Target, N-acyl-D-glucosamine 2-epimerase from an uncultured bacterium: MEGFKKELEDNILSFWIDKMQDNTYGGFYGQIDGNDVLHPEANKGAILNARILWTFSSAYRILKNPEYLAMARRAYDYIVTYFIDKEYGGVYWELDCKGNPVNTKKQTYVQGFMLYGFSEFYRATGEEQALNLAKDFFYLIEKCHDDILGGYLEAYTRDWKPIEDMRLSDKDANEKKQ

Starting minibinder: ERELTAEEVRRRFREAGGGDPEAFPELLEELREQVDEEDSELIEVFLFAIMMQFDNGNFFFFR

Here is the predicted structure of the unmutated complex.
Amino acid sequence: MEGFKKELEDNILSFWIDKMQDNTYGGFYGQIDGNDVLHPEANKGAILNARILWTFSSAYRILKNPEYLAMARRAYDYIVTYFIDKEYGGVYWELDCKGNPVNTKKQTYVQGFMLYGFSEFYRATGEEQALNLAKDFFYLIEKCHDDILGGYLEAYTRDWKPIEDMRLSDKDANEKKQ
Amino acid sequence: ERELTAEEVRRRFREAGGGDPEAFPELLEELREQVDEEDSELIEVFLFAIMMQFDNGNFFFFR
């Protein structure tokens, strides 16, 4: 366990704290490449930001380092400000480096990652707003399952209409991959 | 019998190019077998943190 804790704290989390904060446009940078070269102009993805929120919230709850809470809050604030669609709910798939939506697609499983992220932030902080946001994501996902189309639709337009592009994999690639 | 170490877990994710989401449940179970239940939450945080570095879910983050 000391090896995992040391690797987590001294390598992984410290790298995100020291190197991946976007001090120009907020939040965290969206990409570092295989040669450890930062790409500050890269787009920012919803899945990664949900994982940053979850990971630092959980790390703070377990390890009690206040820097982890600060990072979780940075991710929380960025998601609320830029990823959440204030008109139609849910989160956009992809933003540019400045926080502008460039792919407004609504992916069901991304909303699930946000549900887990905001729930963990609530567990770490007790802040009721985080719980209310988690509930919003929960009900949004439930609406996707209760839609007349059934429970396996993976993607929607910004205003929550099913995407009918029929370049689907056999029977739903996400279901088969699980 | 070999134990999984932090270095080995990191190597397995790097070799997969960070793009094999099916590796996560198997590694989590293997790691949980090596630790007490009280450390199980730390292991989960560790795996999520690893996935931040290699996960290709929304963007390629390759290290």

All structures here come from a model, and the effects on binding are predicted by scoring those interfaces, not measured.

With the starting design as the reference, what does L4I+D39F+L42A do to the binder?

Result: Predicted affinity decreases, and the variant cannot be placed confidently on the target. In the reference, binder L4, in a loop, only grazes target F4. In the binder's third helix, D39 lies against target M1, and L42 against M1, K5 and L63. Alanine may be too short to cover that patch, but the cause is not isolated.

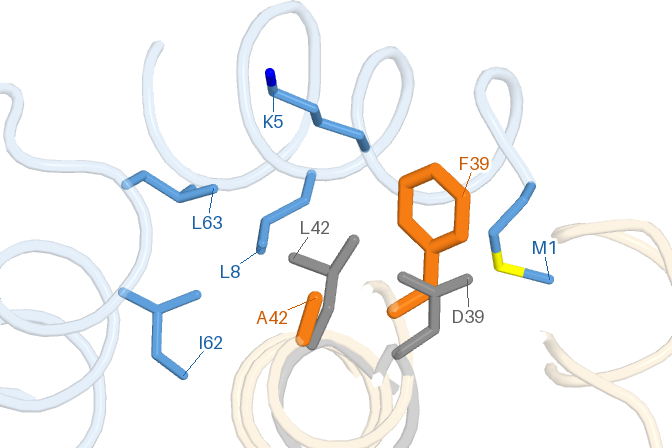
Binder L42A and D39F near target M1, K5 and L63, with old side chains gray, new ones orange and target residues blue. Throughout, dashed lines are the polar contacts of just the one model drawn; the text counts only contacts that most of the models share.

How does A6P+V45T+D55N compare with the starting design?

Result: It scores above it and becomes the reference. In the binder's first helix, P6 keeps alanine's contacts with target F4 and E7 and adds G3. In the third, T45 gives up valine's packing on target L8 and W54, stays against S58 and A59, and hydrogen-bonds to S58. Threonine is about valine's size but carries a hydroxyl, which plausibly suits a serine neighbor. N55 loses aspartate's salt bridge to target R51, so the gain comes despite losing a charge pair.

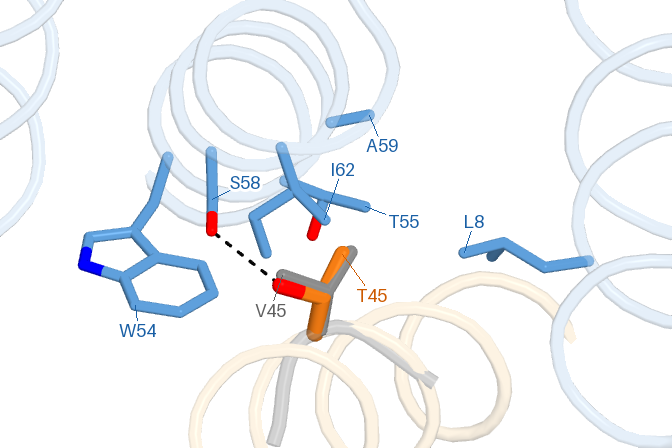
Binder V45T among target L8, W54, S58 and A59.

What follows from N55T+R63N?

Result: Predicted affinity is essentially unchanged, and the reference stays. Binder N55 only brushes target I47, L48 and R51, whereas T55 packs against L48 and hydrogen-bonds to R51. The binder's terminal residue 63 has no lasting contact in either form. Binder M52 gains target F56 but loses R51, so gains and losses may cancel.

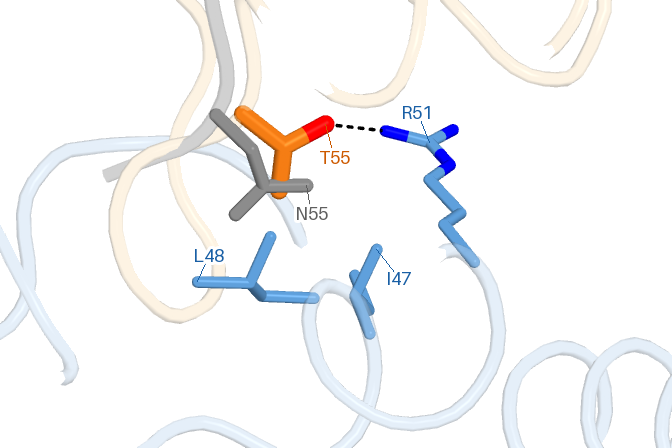
Binder N55T beside target I47, L48 and R51.

What happens with T5I+P6L, at the entrance to the binder's first helix?

Result: The variant scores far below the reference, with no reliable binding pose. Binder T5 had scarcely reached target F4, while P6 sat against G3, F4 and E7. Threonine often caps a helix and proline fits its first turn, so replacing both may unsettle this end of the binder.

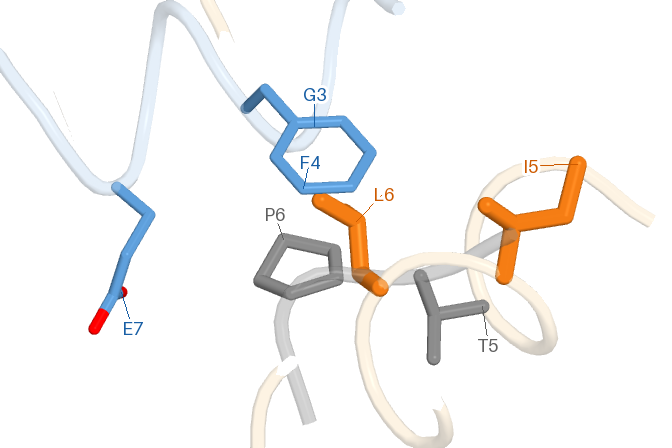
Binder T5I and P6L laid onto the earlier pose, near target G3, F4 and E7.

V9L+D39E lengthens two binder side chains. What is the effect?

Result: Predicted affinity decreases. Binder residue 9, in the first helix, still meets target F4, and residue 39 still meets target M1, but the binder shifts. The extra length finds no new partner and may nudge the helices out of position, though the contacts alone do not explain the loss.

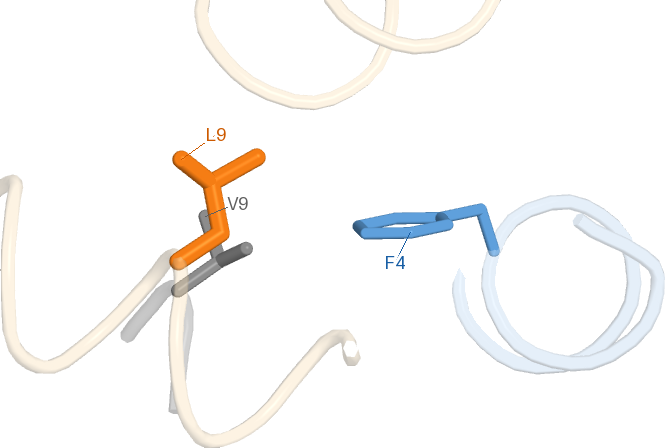
Binder V9L next to target F4.

Where does P6L+V9I+M51K rank?

Result: It scores below the reference. Binder L6 keeps target F4 and E7 but loses proline's contact with G3, and I9 touches F4 as valine did. In the third helix, K51 retains methionine's packing on target R51 and adds a hydrogen bond involving the backbone. The pose moves, and binder L42 loses target F4. Placing lysine beside arginine may also carry an electrostatic cost.

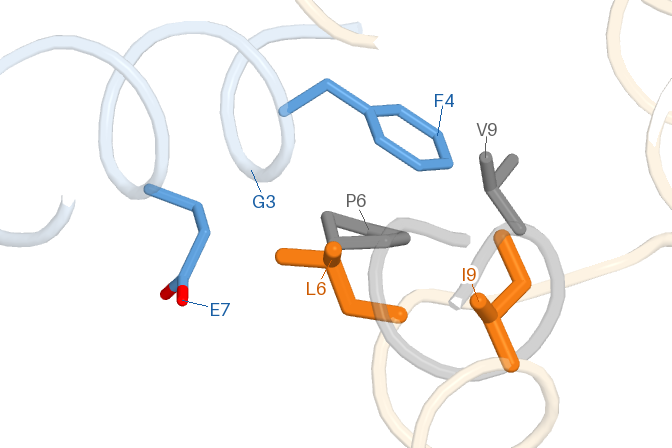
Binder P6L and V9I near target G3, F4 and E7.

How does the binder respond to P6L+D39Y+N58Y?

Result: Predicted affinity decreases sharply. Binder L6 and Y39 keep their predecessors' partners. In the binder's tail loop, Y58 still rests on target W93 but lacks asparagine's hydrogen bond to that residue's backbone. Binder L42 also loses target M1 and F4. Either loss could matter, and P6L has now appeared in three lower-scoring variants, though never alone.

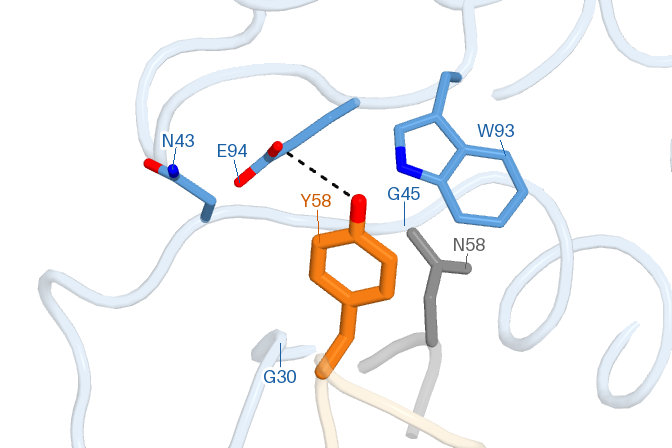
Binder N58Y near target G45, W93 and E94, with the old binder laid onto the new pose.

What does L42K+N58W+F60Y bring?

Result: A large decrease in predicted affinity, with a shifted pose. Binder K42 keeps target M1 and reaches I62, but loses leucine's contacts with F4 and K5. A charged tip is probably a poor match for this largely nonpolar patch. In the tail, W58 leaves target W93 and only skims I47, while Y60 loses phenylalanine's faint contact with I47 and R51.

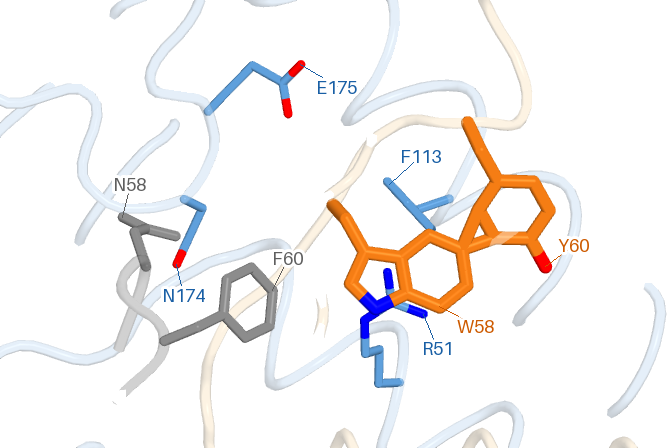
Binder N58W and F60Y with target R51, F113, N174 and E175, the old binder laid onto the new pose.

How does E22K+A49R fare?

Result: It scores far below the reference and yields no dependable pose. Binder E22, in a loop, had no steady contact with the target, whereas A49, in the third helix, sat directly on target I12. A long, charged arginine probably cannot fit there, making A49R the likelier cause.

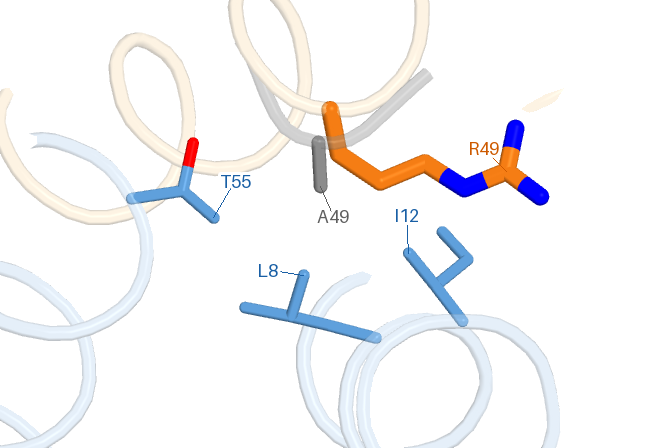
Binder A49R near target L8, I12 and T55.

What comes of T45W+A49L, both in the binder's third helix?

Result: Predicted affinity decreases greatly, and the model finds no convincing placement. Binder T45 had fitted against target S58 and A59, hydrogen-bonding to S58, and A49 against I12. Tryptophan removes the hydroxyl, and both mutations add bulk. Together with A49R, this suggests that the helix lies too close to the target here for large side chains.

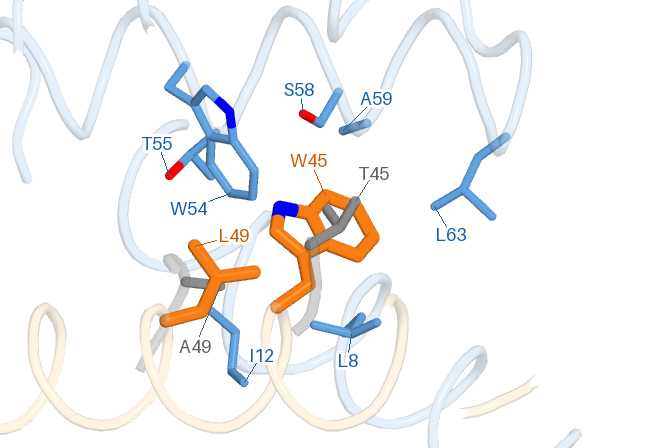
Binder T45W and A49L among target L8, I12, S58 and A59.

Does E22K+D39L+F48K change predicted affinity?

Result: Yes, it decreases. Binder K22 stays off the target, and L39 touches target M1 as aspartate did. In the third helix, K48 keeps phenylalanine's partner, target W54, and adds hydrogen bonds to T55 and S58 and a salt bridge to E120. However, it also approaches the like-charged target R61. The pose shifts, binder E41 loses its salt bridge to target R123, and binder E44 leaves W54. The new polar contacts apparently do not repay these costs.

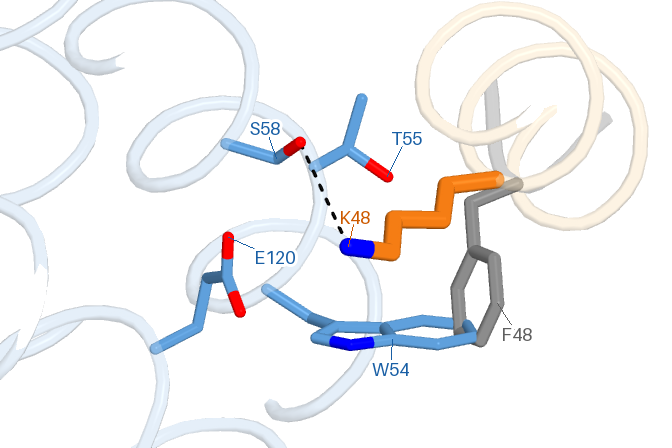
Binder F48K among target W54, T55, S58 and E120.

What is the outcome of N56A+R63Q?

Result: Predicted affinity increases, and this variant becomes the reference. Near the end of the binder's third helix, N56 had only grazed target G30 and Q31. With the pose adjusted, A56 nestles against target W16 and L48, and its backbone hydrogen-bonds to that of I32. A small, nonpolar side chain plausibly lets the main chain come closer. Binder Q63 merely brushes target E175, so the contacts point to N56A, although it is not tested alone.

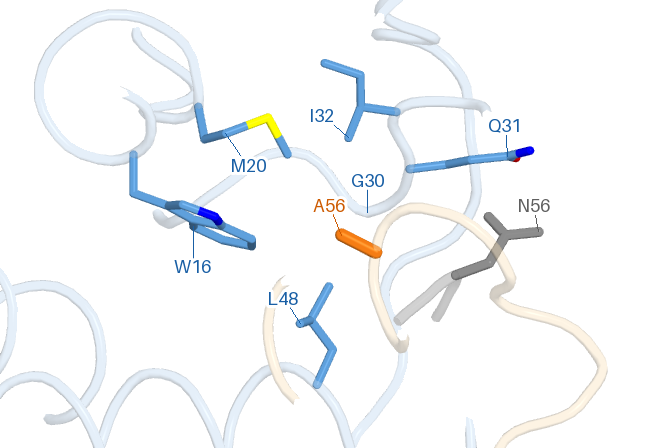
Binder N56A near target W16, Q31, I32 and L48.

How does L4I+V9L+E41L compare with this reference?

Result: It scores far below it, and the pose moves. Binder I4 has less contact with target F4 than leucine had, while L9 still touches it. In the third helix, L41 keeps target I62 but cannot form glutamate's salt bridges to R61 and R123. Leaving those arginines without their acidic partner is a likely cost, although L4I and V9L have also appeared in earlier losses.

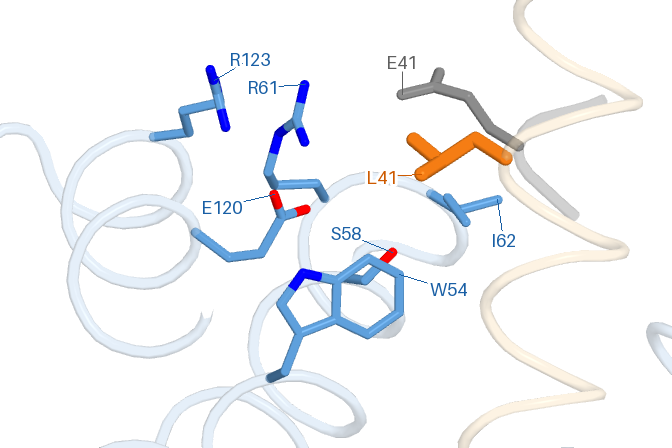
Binder E41L beside target R61, I62 and R123.

What effect does I43A+I50F+F61L have?

Result: Predicted affinity decreases steeply. In the binder's third helix, I43 had covered target M1 and F4, and A43 hardly reaches M1. Binder F50 makes fuller contact with target I12 than isoleucine did, while residue 61, in the tail, trades one glancing contact for another. As the pose shifts, binder L4 and L42 also lose target F4, so thinner packing around that ring may explain the drop.

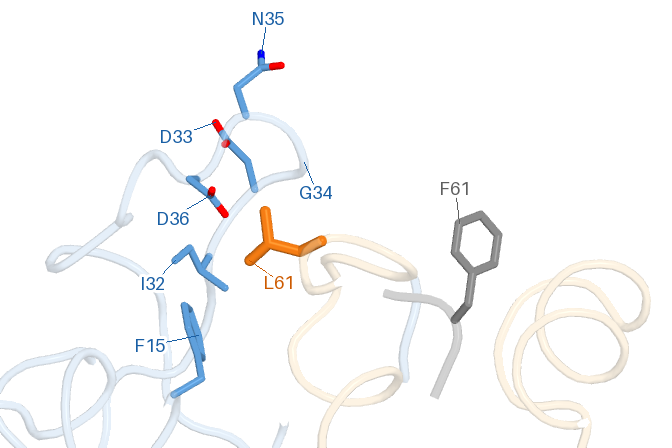
Binder F61L near target F15, I32 and D36, with the old binder laid onto the new pose.

How does R10Y+E41D+N58R score?

Result: Above the reference, which it replaces. In the binder's first helix, Y10 exchanges arginine's salt bridge with target E7 for a hydrogen bond and packing. Binder D41 keeps the salt bridge to target R61 and the contact with I62, but loses R123. Binder N58 had no steady partner in the preceding reference. In the shifted pose, R58 lies along target F15 and I32, hydrogen-bonds to the backbone of N11 and forms a salt bridge with D36. Arginine's long stem and charged tip seem suited to this mixed surface, though the three mutations share the credit.

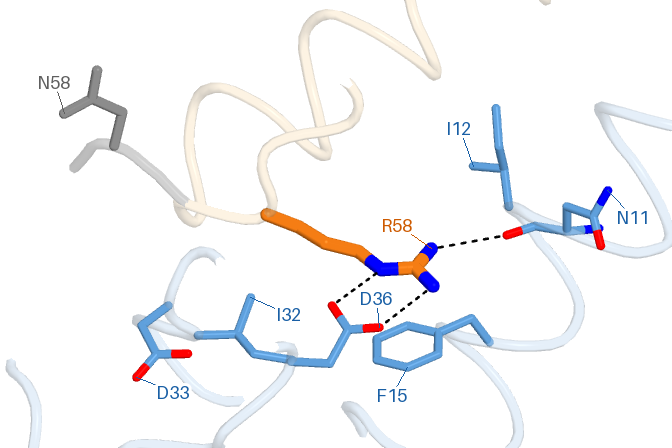
Binder N58R among target N11, F15, I32 and D36, with the old binder laid onto the new pose.

What happens when V35Y+L42H+F59W is introduced?

Result: The variant scores far below the reference. In the binder's loops, Y35 adds target F4 to valine's contact with M1, and W59 meets G34 as phenylalanine did. Binder H42 keeps target M1 and I62 and gains L63, but loses F4 and K5, and binder L4 loses F4 too. Alanine, lysine and histidine at 42 have all accompanied losses, suggesting that leucine's size and nonpolar character both matter.

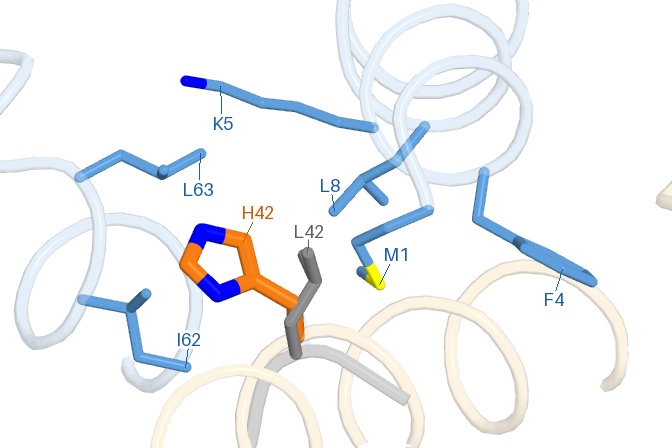
Binder L42H among target M1, F4, K5, I62 and L63.

Y10V+E44D shortens two binder side chains. What follows?

Result: Predicted affinity decreases. Binder V10 loses tyrosine's packing and hydrogen bond with target E7. In the third helix, E44 had rested on target W54 and hydrogen-bonded to Y116, whereas D44 only skims W54. Aspartate preserves the charge, so reach appears to be what is missing, although either mutation could account for the drop.

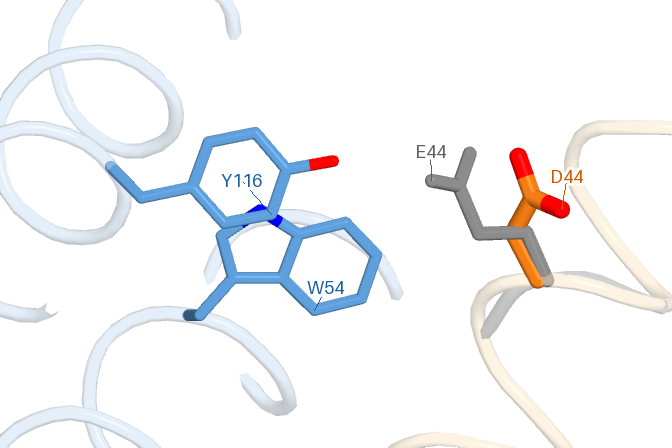
Binder E44D near target W54 and Y116.

Where does I50F+M52F stand against the reference?

Result: It scores far below it. Binder F50, like isoleucine, only brushes target I12. Also in the third helix, F52 keeps methionine's contacts with target W16, R51, I52 and T55, but swaps F56 for L48. Further along, binder L42 loses target F4 and I62, and binder T45 loses I62. A rigid ring may lever the helix away where flexible methionine fits, though I50F, present in an earlier loss, could also be responsible.

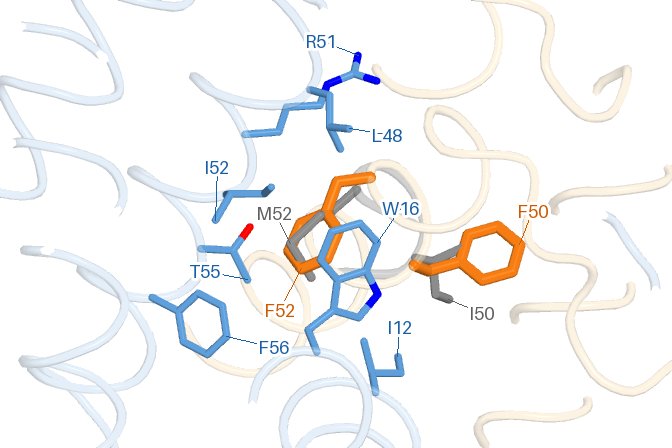
Binder M52F and I50F near target I12, W16, R51, T55 and F56.

The best design carries A6P+R10Y+E41D+V45T+D55N+N56A+N58R+R63Q. It scores far above the start, and its interface is predicted with confidence.

Final sequence: ERELTPEEVYRRFREAGGGDPEAFPELLEELREQVDEEDSDLIETFLFAIMMQFNAGRFFFFQ

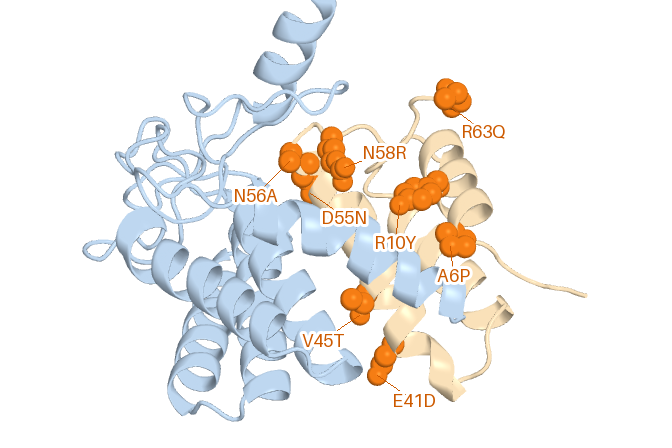
The final complex, with the target pale blue, the binder pale orange and side chains that differ from the start as orange spheres.

The predictions favor a binder whose third helix lies closely along the target. At one end, binder L42 and I43 cover target M1 and F4, helped at F4 by L4, P6, V9 and F46. Small side chains suit the close approaches: T45 with its hydroxyl at target S58, A49 on I12, and A56 against W16 and L48. Flexible binder M52 fits among target W16, I52, T55 and F56, and aromatic F48 rests on W54.

Polar groups are favored where they reach a partner: an acid at binder 41 for target R61, E44 for Y116, Y10 for E7, and R58 for D36 and the N11 backbone. The predictions disfavor bulk at binder 45 and 49, small or polar replacements at 42, leucine at 6, rings at 50, 52 or 58, and lysine near the target's arginines. Since every variant combines mutations, these preferences are inferences, and an added contact is worth keeping only if the whole interface scores better.